# Recognizing a polar, loop-rich site on 7,8-dihydroneopterin aldolase

A surface rich in loops and amide side chains poses a chemical problem: its polar groups are already well served by water, so a binder must replace that water with suitable partners while covering whatever nonpolar surface is available. The site considered here, on 7,8-dihydroneopterin aldolase, is of this kind. All structures and effects described are computed, and none rests on a binding measurement.

Target sequence: MQDKVFIRQLQVNTIIGVFDFEKQAKQPLFFDVDMLTDFAKAAQSDNVDDVVDYAKVSARIIAHCEATQVELLETLAEQLATIILSEFAVSQVILRISKPQAVLEAQTVGIEIMRKKQS

Starting binder, a minibinder of 83 residues: SEKEEMKKLYEYLIFLVDKYIERAGPHTKRPAKYQLTLMRINDVIEDEDEYRYLQELADGMTNEEAVEMLREIKEYLEELIRQ

Predicted starting complex, target first:
Amino acid sequence: MQDKVFIRQLQVNTIIGVFDFEKQAKQPLFFDVDMLTDFAKAAQSDNVDDVVDYAKVSARIIAHCEATQVELLETLAEQLATIILSEFAVSQVILRISKPQAVLEAQTVGIEIMRKKQS
Amino acid sequence: SEKEEMKKLYEYLIFLVDKYIERAGPHTKRPAKYQLTLMRINDVIEDEDEYRYLQELADGMTNEEAVEMLREIKEYLEELIRQ
């Protein structure tokens, strides 16, 4: 089991969906992110610069959602996974995006992907 | 125009209210809470304290009371369209 930095239920209000009516208003999406990384350096240095900064990752997710309109959760998830793996010291990311208003009978629906840094 | 964009937003929110009542309203109050969330994040409800109050009110409602809240929201949105 590798150490991880995590984010739970980050709310991002954005326009997403394939239908014209979905493009009329922002809807909330919720992000759960697990970022596998090595804590050894940070544990030795006690320096925040040696850890994956969950606040910076959160801000990056928000900024991407604000700058980009996509129709599919899968597309958004792939883009964000690529960003996280390329811009942060993360060896593997597990990203869940929940769309709680898509199926009224369900508490939420969504997707979850896992991606590893290519070597 | 901005006025036309706001009318489209209100019409969409009304469409959702109708779907919420038809499909799930009498069986759960989650749709009323989702509608309040949409109204807040799209600036139809601008006051955060009012938004939190309405969310807490919805938490205490029966399913029938939540359906009535949805009907009241629809009437409010229809009034905004007429302005």

At the outset, the binder's first helix lays Lys8, Leu9, Tyr12 and Phe15 against target Phe21, Gln24 and Ala25. Its second helix runs from the target loop spanning Pro100 to Gln107, met by binder Arg30 and Tyr34, to target Asn13, Lys26 and Gln27, met by binder Leu38, Ile41 and Asn42. Each step applies substitutions to the best design so far and is judged against it.

## Step 1. Pro31→Gly/Glu72→Ala

This pair is predicted to be beneficial and is carried forward. Neither position, in the binder's second and fourth helices, touches the target consistently before or after. Binder Arg30 even loses its hydrogen bond to the backbone of target Leu104, and binder Leu38 leaves target Gln101. The contacts do not explain the gain.

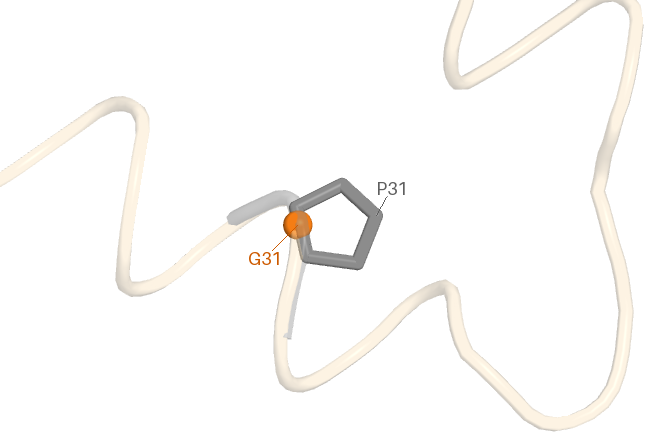
Pro31→Gly, with the old residue in gray and the new in orange; target residues, blue in these close-ups, are too distant to appear. Dashes in these pictures mark polar contacts in a single prediction; the text counts only contacts that most of the models share.

## Step 2. Arg30→Glu/Ile41→Thr

Computed binding goes down sharply, and no reliable pose emerges. Binder Arg30 had rested against target Gln107, and Ile41 against target Asn13, Lys26 and Gln27. One substitution reverses a charge and the other shrinks a nonpolar side chain; either could be responsible.

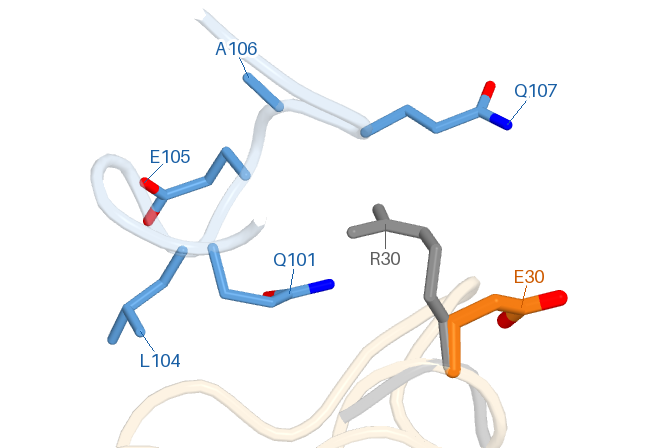
Arg30→Glu, overlaid on the earlier design's pose, with target Gln101 and Leu104 to Gln107.

## Step 3. Tyr34→Asn/Ile41→Phe

The variant is predicted to bind worse. Binder Tyr34 had covered target Pro28, Pro100 and Gln101, whereas Asn34 reaches only Gln101, to which its backbone forms a hydrogen bond. Phe41 keeps target Asn13 but trades Lys26 and Gln27 for Gln11 and Pro28. Binder Arg30 gains hydrogen bonds to the target backbone, which apparently cannot offset the altered packing.

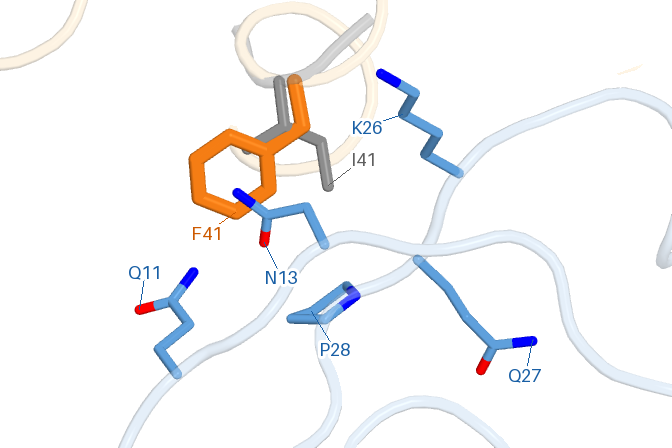
Ile41→Phe beside target Gln11, Asn13, Lys26, Gln27 and Pro28.

## Step 4. Arg30→Tyr/Leu38→His

Together these substitutions are predicted to be strongly deleterious. Rings replace the binder side chains that lay against target Gln107 and Gln27, respectively. They may be harder to accommodate, but the variant cannot be placed with confidence, so the cause remains open.

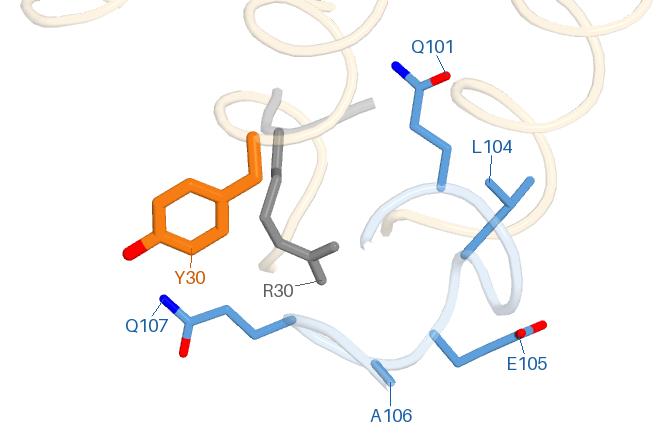
Arg30→Tyr with target Gln101 and Leu104 to Gln107.

## Step 5. Arg30→Lys

The substitution is predicted to be neutral, and arginine stays. Where Arg30 leaned on target Gln107, Lys30 lies against Leu104 and hydrogen-bonds to the backbone of Leu104 and Ala106. Meanwhile, binder Tyr34 loses target Pro100. Both long cations can donate hydrogen bonds to backbone carbonyls, which may make them interchangeable here.

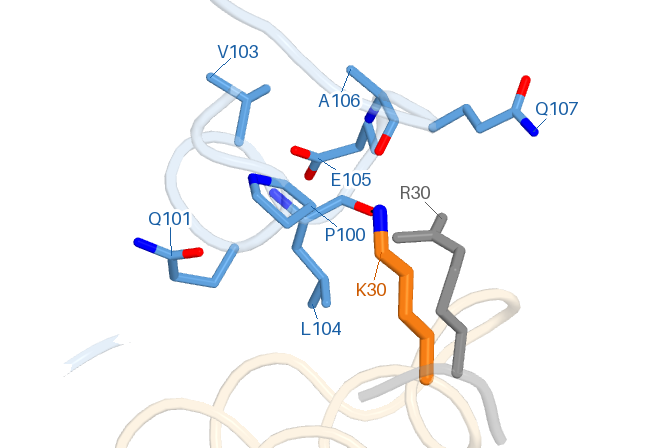
Arg30→Lys with the target loop, including Pro100, Leu104, Ala106 and Gln107.

## Step 6. Arg23→His/His27→Lys

This design scores below the best design so far. Binder position 23, in a loop, still touches target Leu104, and position 27, in the second helix, still touches target Glu105. Binder Arg30 adds a hydrogen bond to the backbone of target Gln107. Nothing in these contacts accounts for the decline.

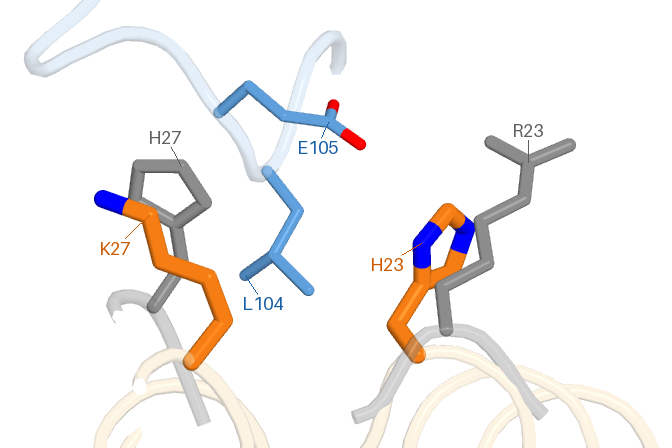
Arg23→His and His27→Lys near target Leu104 and Glu105.

## Step 7. His27→Trp/Leu38→Arg

Computed binding goes up, and both substitutions are kept. Binder His27 touched only target Glu105; the broader Trp27 also covers Leu104. Arg38 preserves leucine's contact with target Gln27 and adds a hydrogen bond to Gln101, using its aliphatic stem and polar tip. Binder Arg30 and Tyr34 close onto target Leu104, the arginine bonding to its backbone, while releasing Gln107 and Pro28, respectively. This step alone cannot apportion the credit.

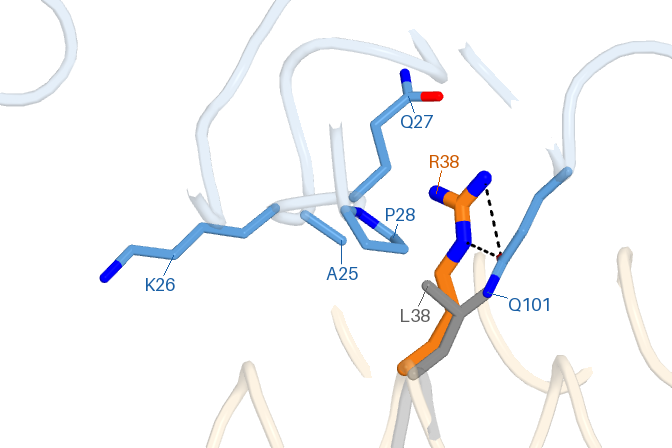
Leu38→Arg with target Ala25 to Pro28 and Gln101.

## Step 8. Thr37→Glu

The variant is predicted to bind better and becomes the best design so far. Binder Thr37, in the second helix, only grazed target Pro28 and Gln101. The longer Glu37 forms a hydrogen bond to Gln101, the likely source of the gain. A glutamine amide both donates and accepts, so it can partner this carboxylate as well as binder Arg38.

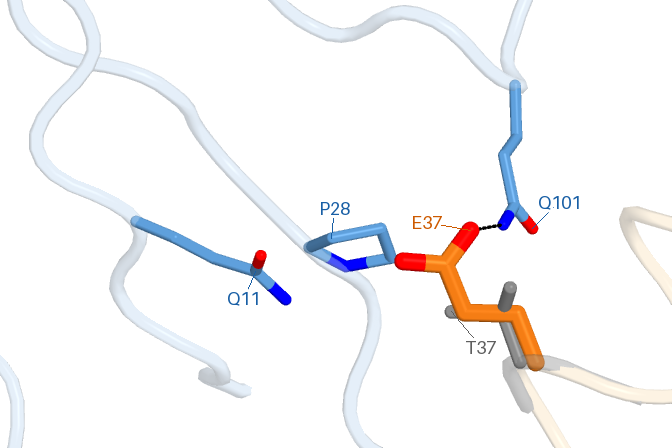
Thr37→Glu near target Gln11, Pro28 and Gln101.

## Step 9. Lys8→Tyr/Ile41→Arg

The result scores far below the best design so far and has no dependable pose. Binder Lys8 had lain against target Gln24, and Ile41 by now against target Asn13, Lys26 and Pro28. A bulky cation beside Lys26 is plausibly unfavorable, although the tyrosine may also contribute.

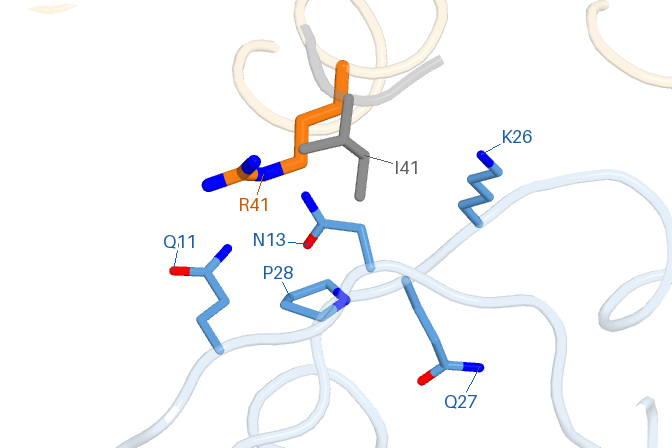
Ile41→Arg with target Gln11, Asn13, Lys26, Gln27 and Pro28.

## Step 10. Tyr12→Asn/Ile41→His

A large drop in computed binding follows. Binder Tyr12 had spanned target Phe21, Gln24 and Ala25, of which Asn12 retains only Phe21. His41 hydrogen-bonds to target Asn13 but abandons Lys26 and Pro28. Binder Tyr34 also loses a hydrogen bond to the backbone of target Pro100, and Arg38 lifts off target Gln27. The new polar contact seems poor compensation for these losses.

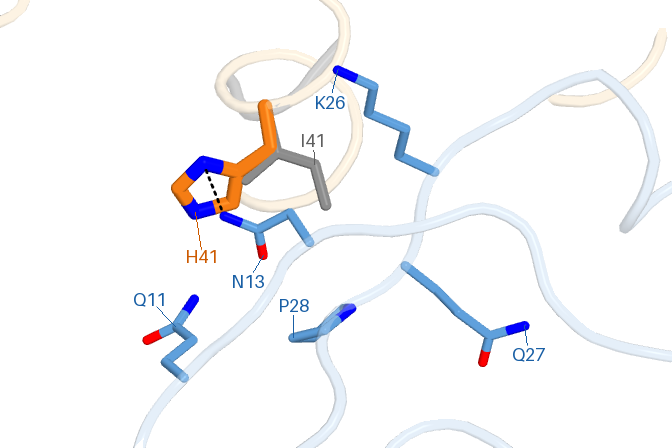
Ile41→His among target Gln11, Asn13, Lys26, Gln27 and Pro28.

## Step 11. Phe15→Tyr/Arg23→Gln

The pair is predicted to be neutral and is not adopted. Binder Phe15 sat against target Phe21, which Tyr15 hardly reaches. Gln23 merely brushes target Leu104 and Glu105, giving up arginine's packing on the former and salt bridge to the latter. These contacts may be worth little, as is common for salt bridges exposed to water.

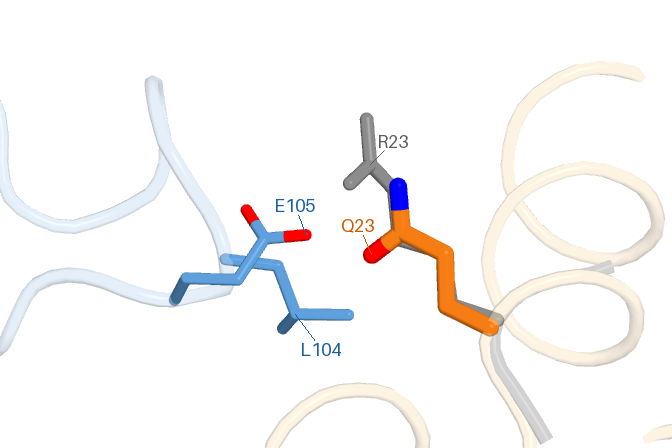
Arg23→Gln beside target Leu104 and Glu105.

## Step 12. Trp27→Lys

This substitution is predicted to be deleterious. Binder Trp27 covered target Leu104 and Glu105, but Lys27 touches only Leu104 and forms no salt bridge with the glutamate. A flat ring probably serves this surface better than a flexible cation, in keeping with step 6.

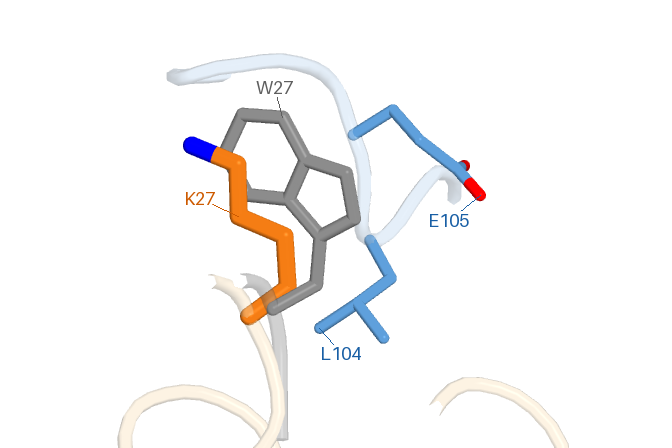
Trp27→Lys next to target Leu104 and Glu105.

## Step 13. Arg30→Gln

Computed binding goes down. Binder Gln30 still rests on target Leu104 but lacks arginine's hydrogen bonds to the backbone of Leu104 and Ala106. Since lysine made those bonds and was tolerated, the position appears to need the reach and charge of a long cationic donor.

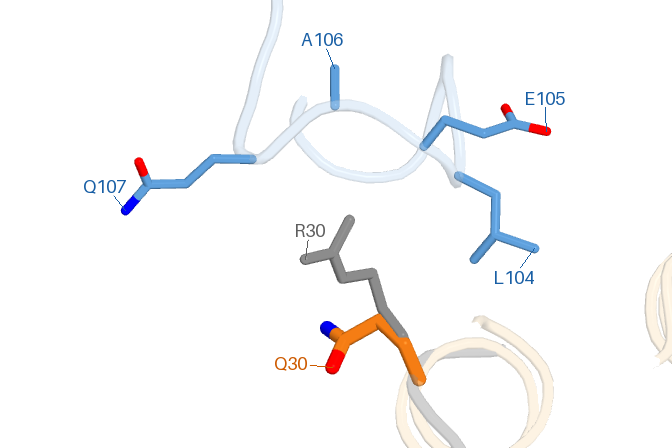
Arg30→Gln with target Leu104, Glu105, Ala106 and Gln107.

## Step 14. Trp27→His

The reversion scores about level with the best design so far, so tryptophan remains. Binder His27 now covers target Leu104 and Glu105 just as Trp27 does, and binder Tyr12 picks up target Glu22. A small ring seems sufficient, which suggests that Arg38 supplied much of the gain in step 7.

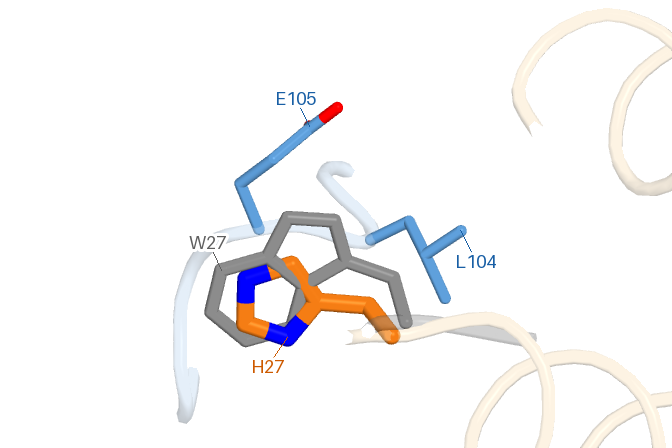
Trp27→His against target Leu104 and Glu105.

## Step 15. Glu37→Asp/Ile41→Met

The variant is predicted to bind much worse. Yet binder Asp37 keeps the hydrogen bond to target Gln101, and Met41 keeps target Asn13, Lys26 and Pro28 while adding Gln27. The contacts offer no explanation. Aspartate's shorter reach and poorer helix propensity, or methionine's flexibility, are possible costs.

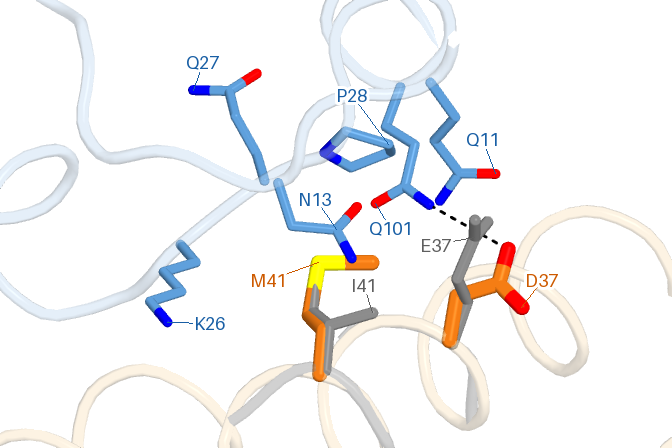
Glu37→Asp and Ile41→Met with target Gln11, Asn13, Lys26 to Pro28 and Gln101.

## Step 16. Tyr12→Ala

Computed binding goes up markedly, and the substitution is kept. Binder Ala12 retains target Phe21 and Gln24 and loses Ala25, while binder Leu16, one helical turn away, now reaches Phe21. Removing the bulky ring probably lets the first helix settle around the target's phenylalanine. Loss of that ring is therefore unlikely, by itself, to explain step 10, where the replacement was polar and Ile41 changed too.

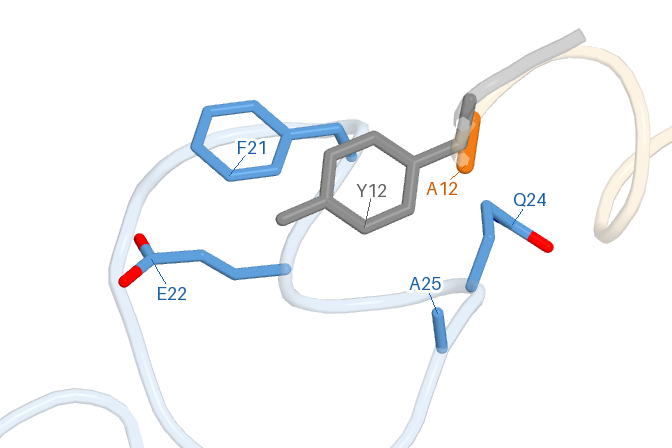
Tyr12→Ala with target Phe21, Glu22, Gln24 and Ala25.

## What the site asks of a binder

The best design overall carries Tyr12→Ala/His27→Trp/Pro31→Gly/Thr37→Glu/Leu38→Arg/Glu72→Ala. It is predicted to bind far better than the starting design, with a confidently modelled interface.

Final sequence: SEKEEMKKLYEALIFLVDKYIERAGPWTKRGAKYQLERMRINDVIEDEDEYRYLQELADGMTNEEAVEMLRAIKEYLEELIRQ

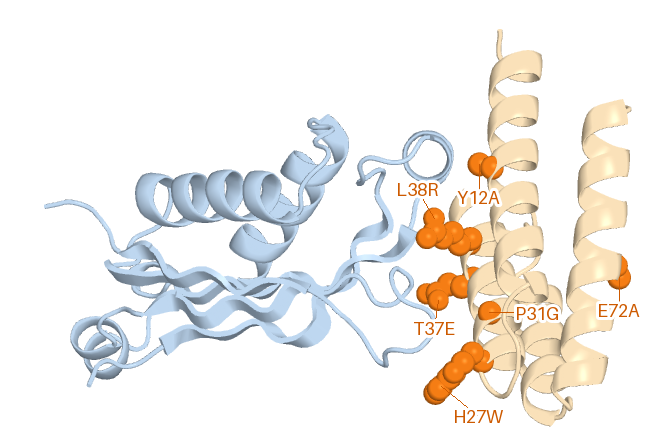
The final complex, with the target in pale blue, the binder in pale orange and the side chains that differ from the start as orange spheres.

In the binder's first helix, the predictions favor a small nonpolar residue at position 12, with Phe15 and Leu16 joining it against target Phe21. At the target's Leu104 loop, they favor a ring, tryptophan or histidine, at binder position 27 and arginine or lysine at position 30 to engage the backbone. For target Gln101, they favor long polar partners: binder Glu37 and, less directly established, Arg38.

Binder Tyr34, against target Pro100, Gln101 and Leu104, and Ile41, against target Asn13, Lys26 and Pro28, are best retained. Every variant replacing either is predicted to bind worse, although each carries a second substitution. Binder Asn42, which hydrogen-bonds to the backbone of target Lys26, is present throughout and untested.

The clearest things to avoid in the binder are tyrosine's bulk at position 12, lysine at 27 and glutamine at 30. Across this site, the predictions favor polar contacts that are added while close packing is preserved.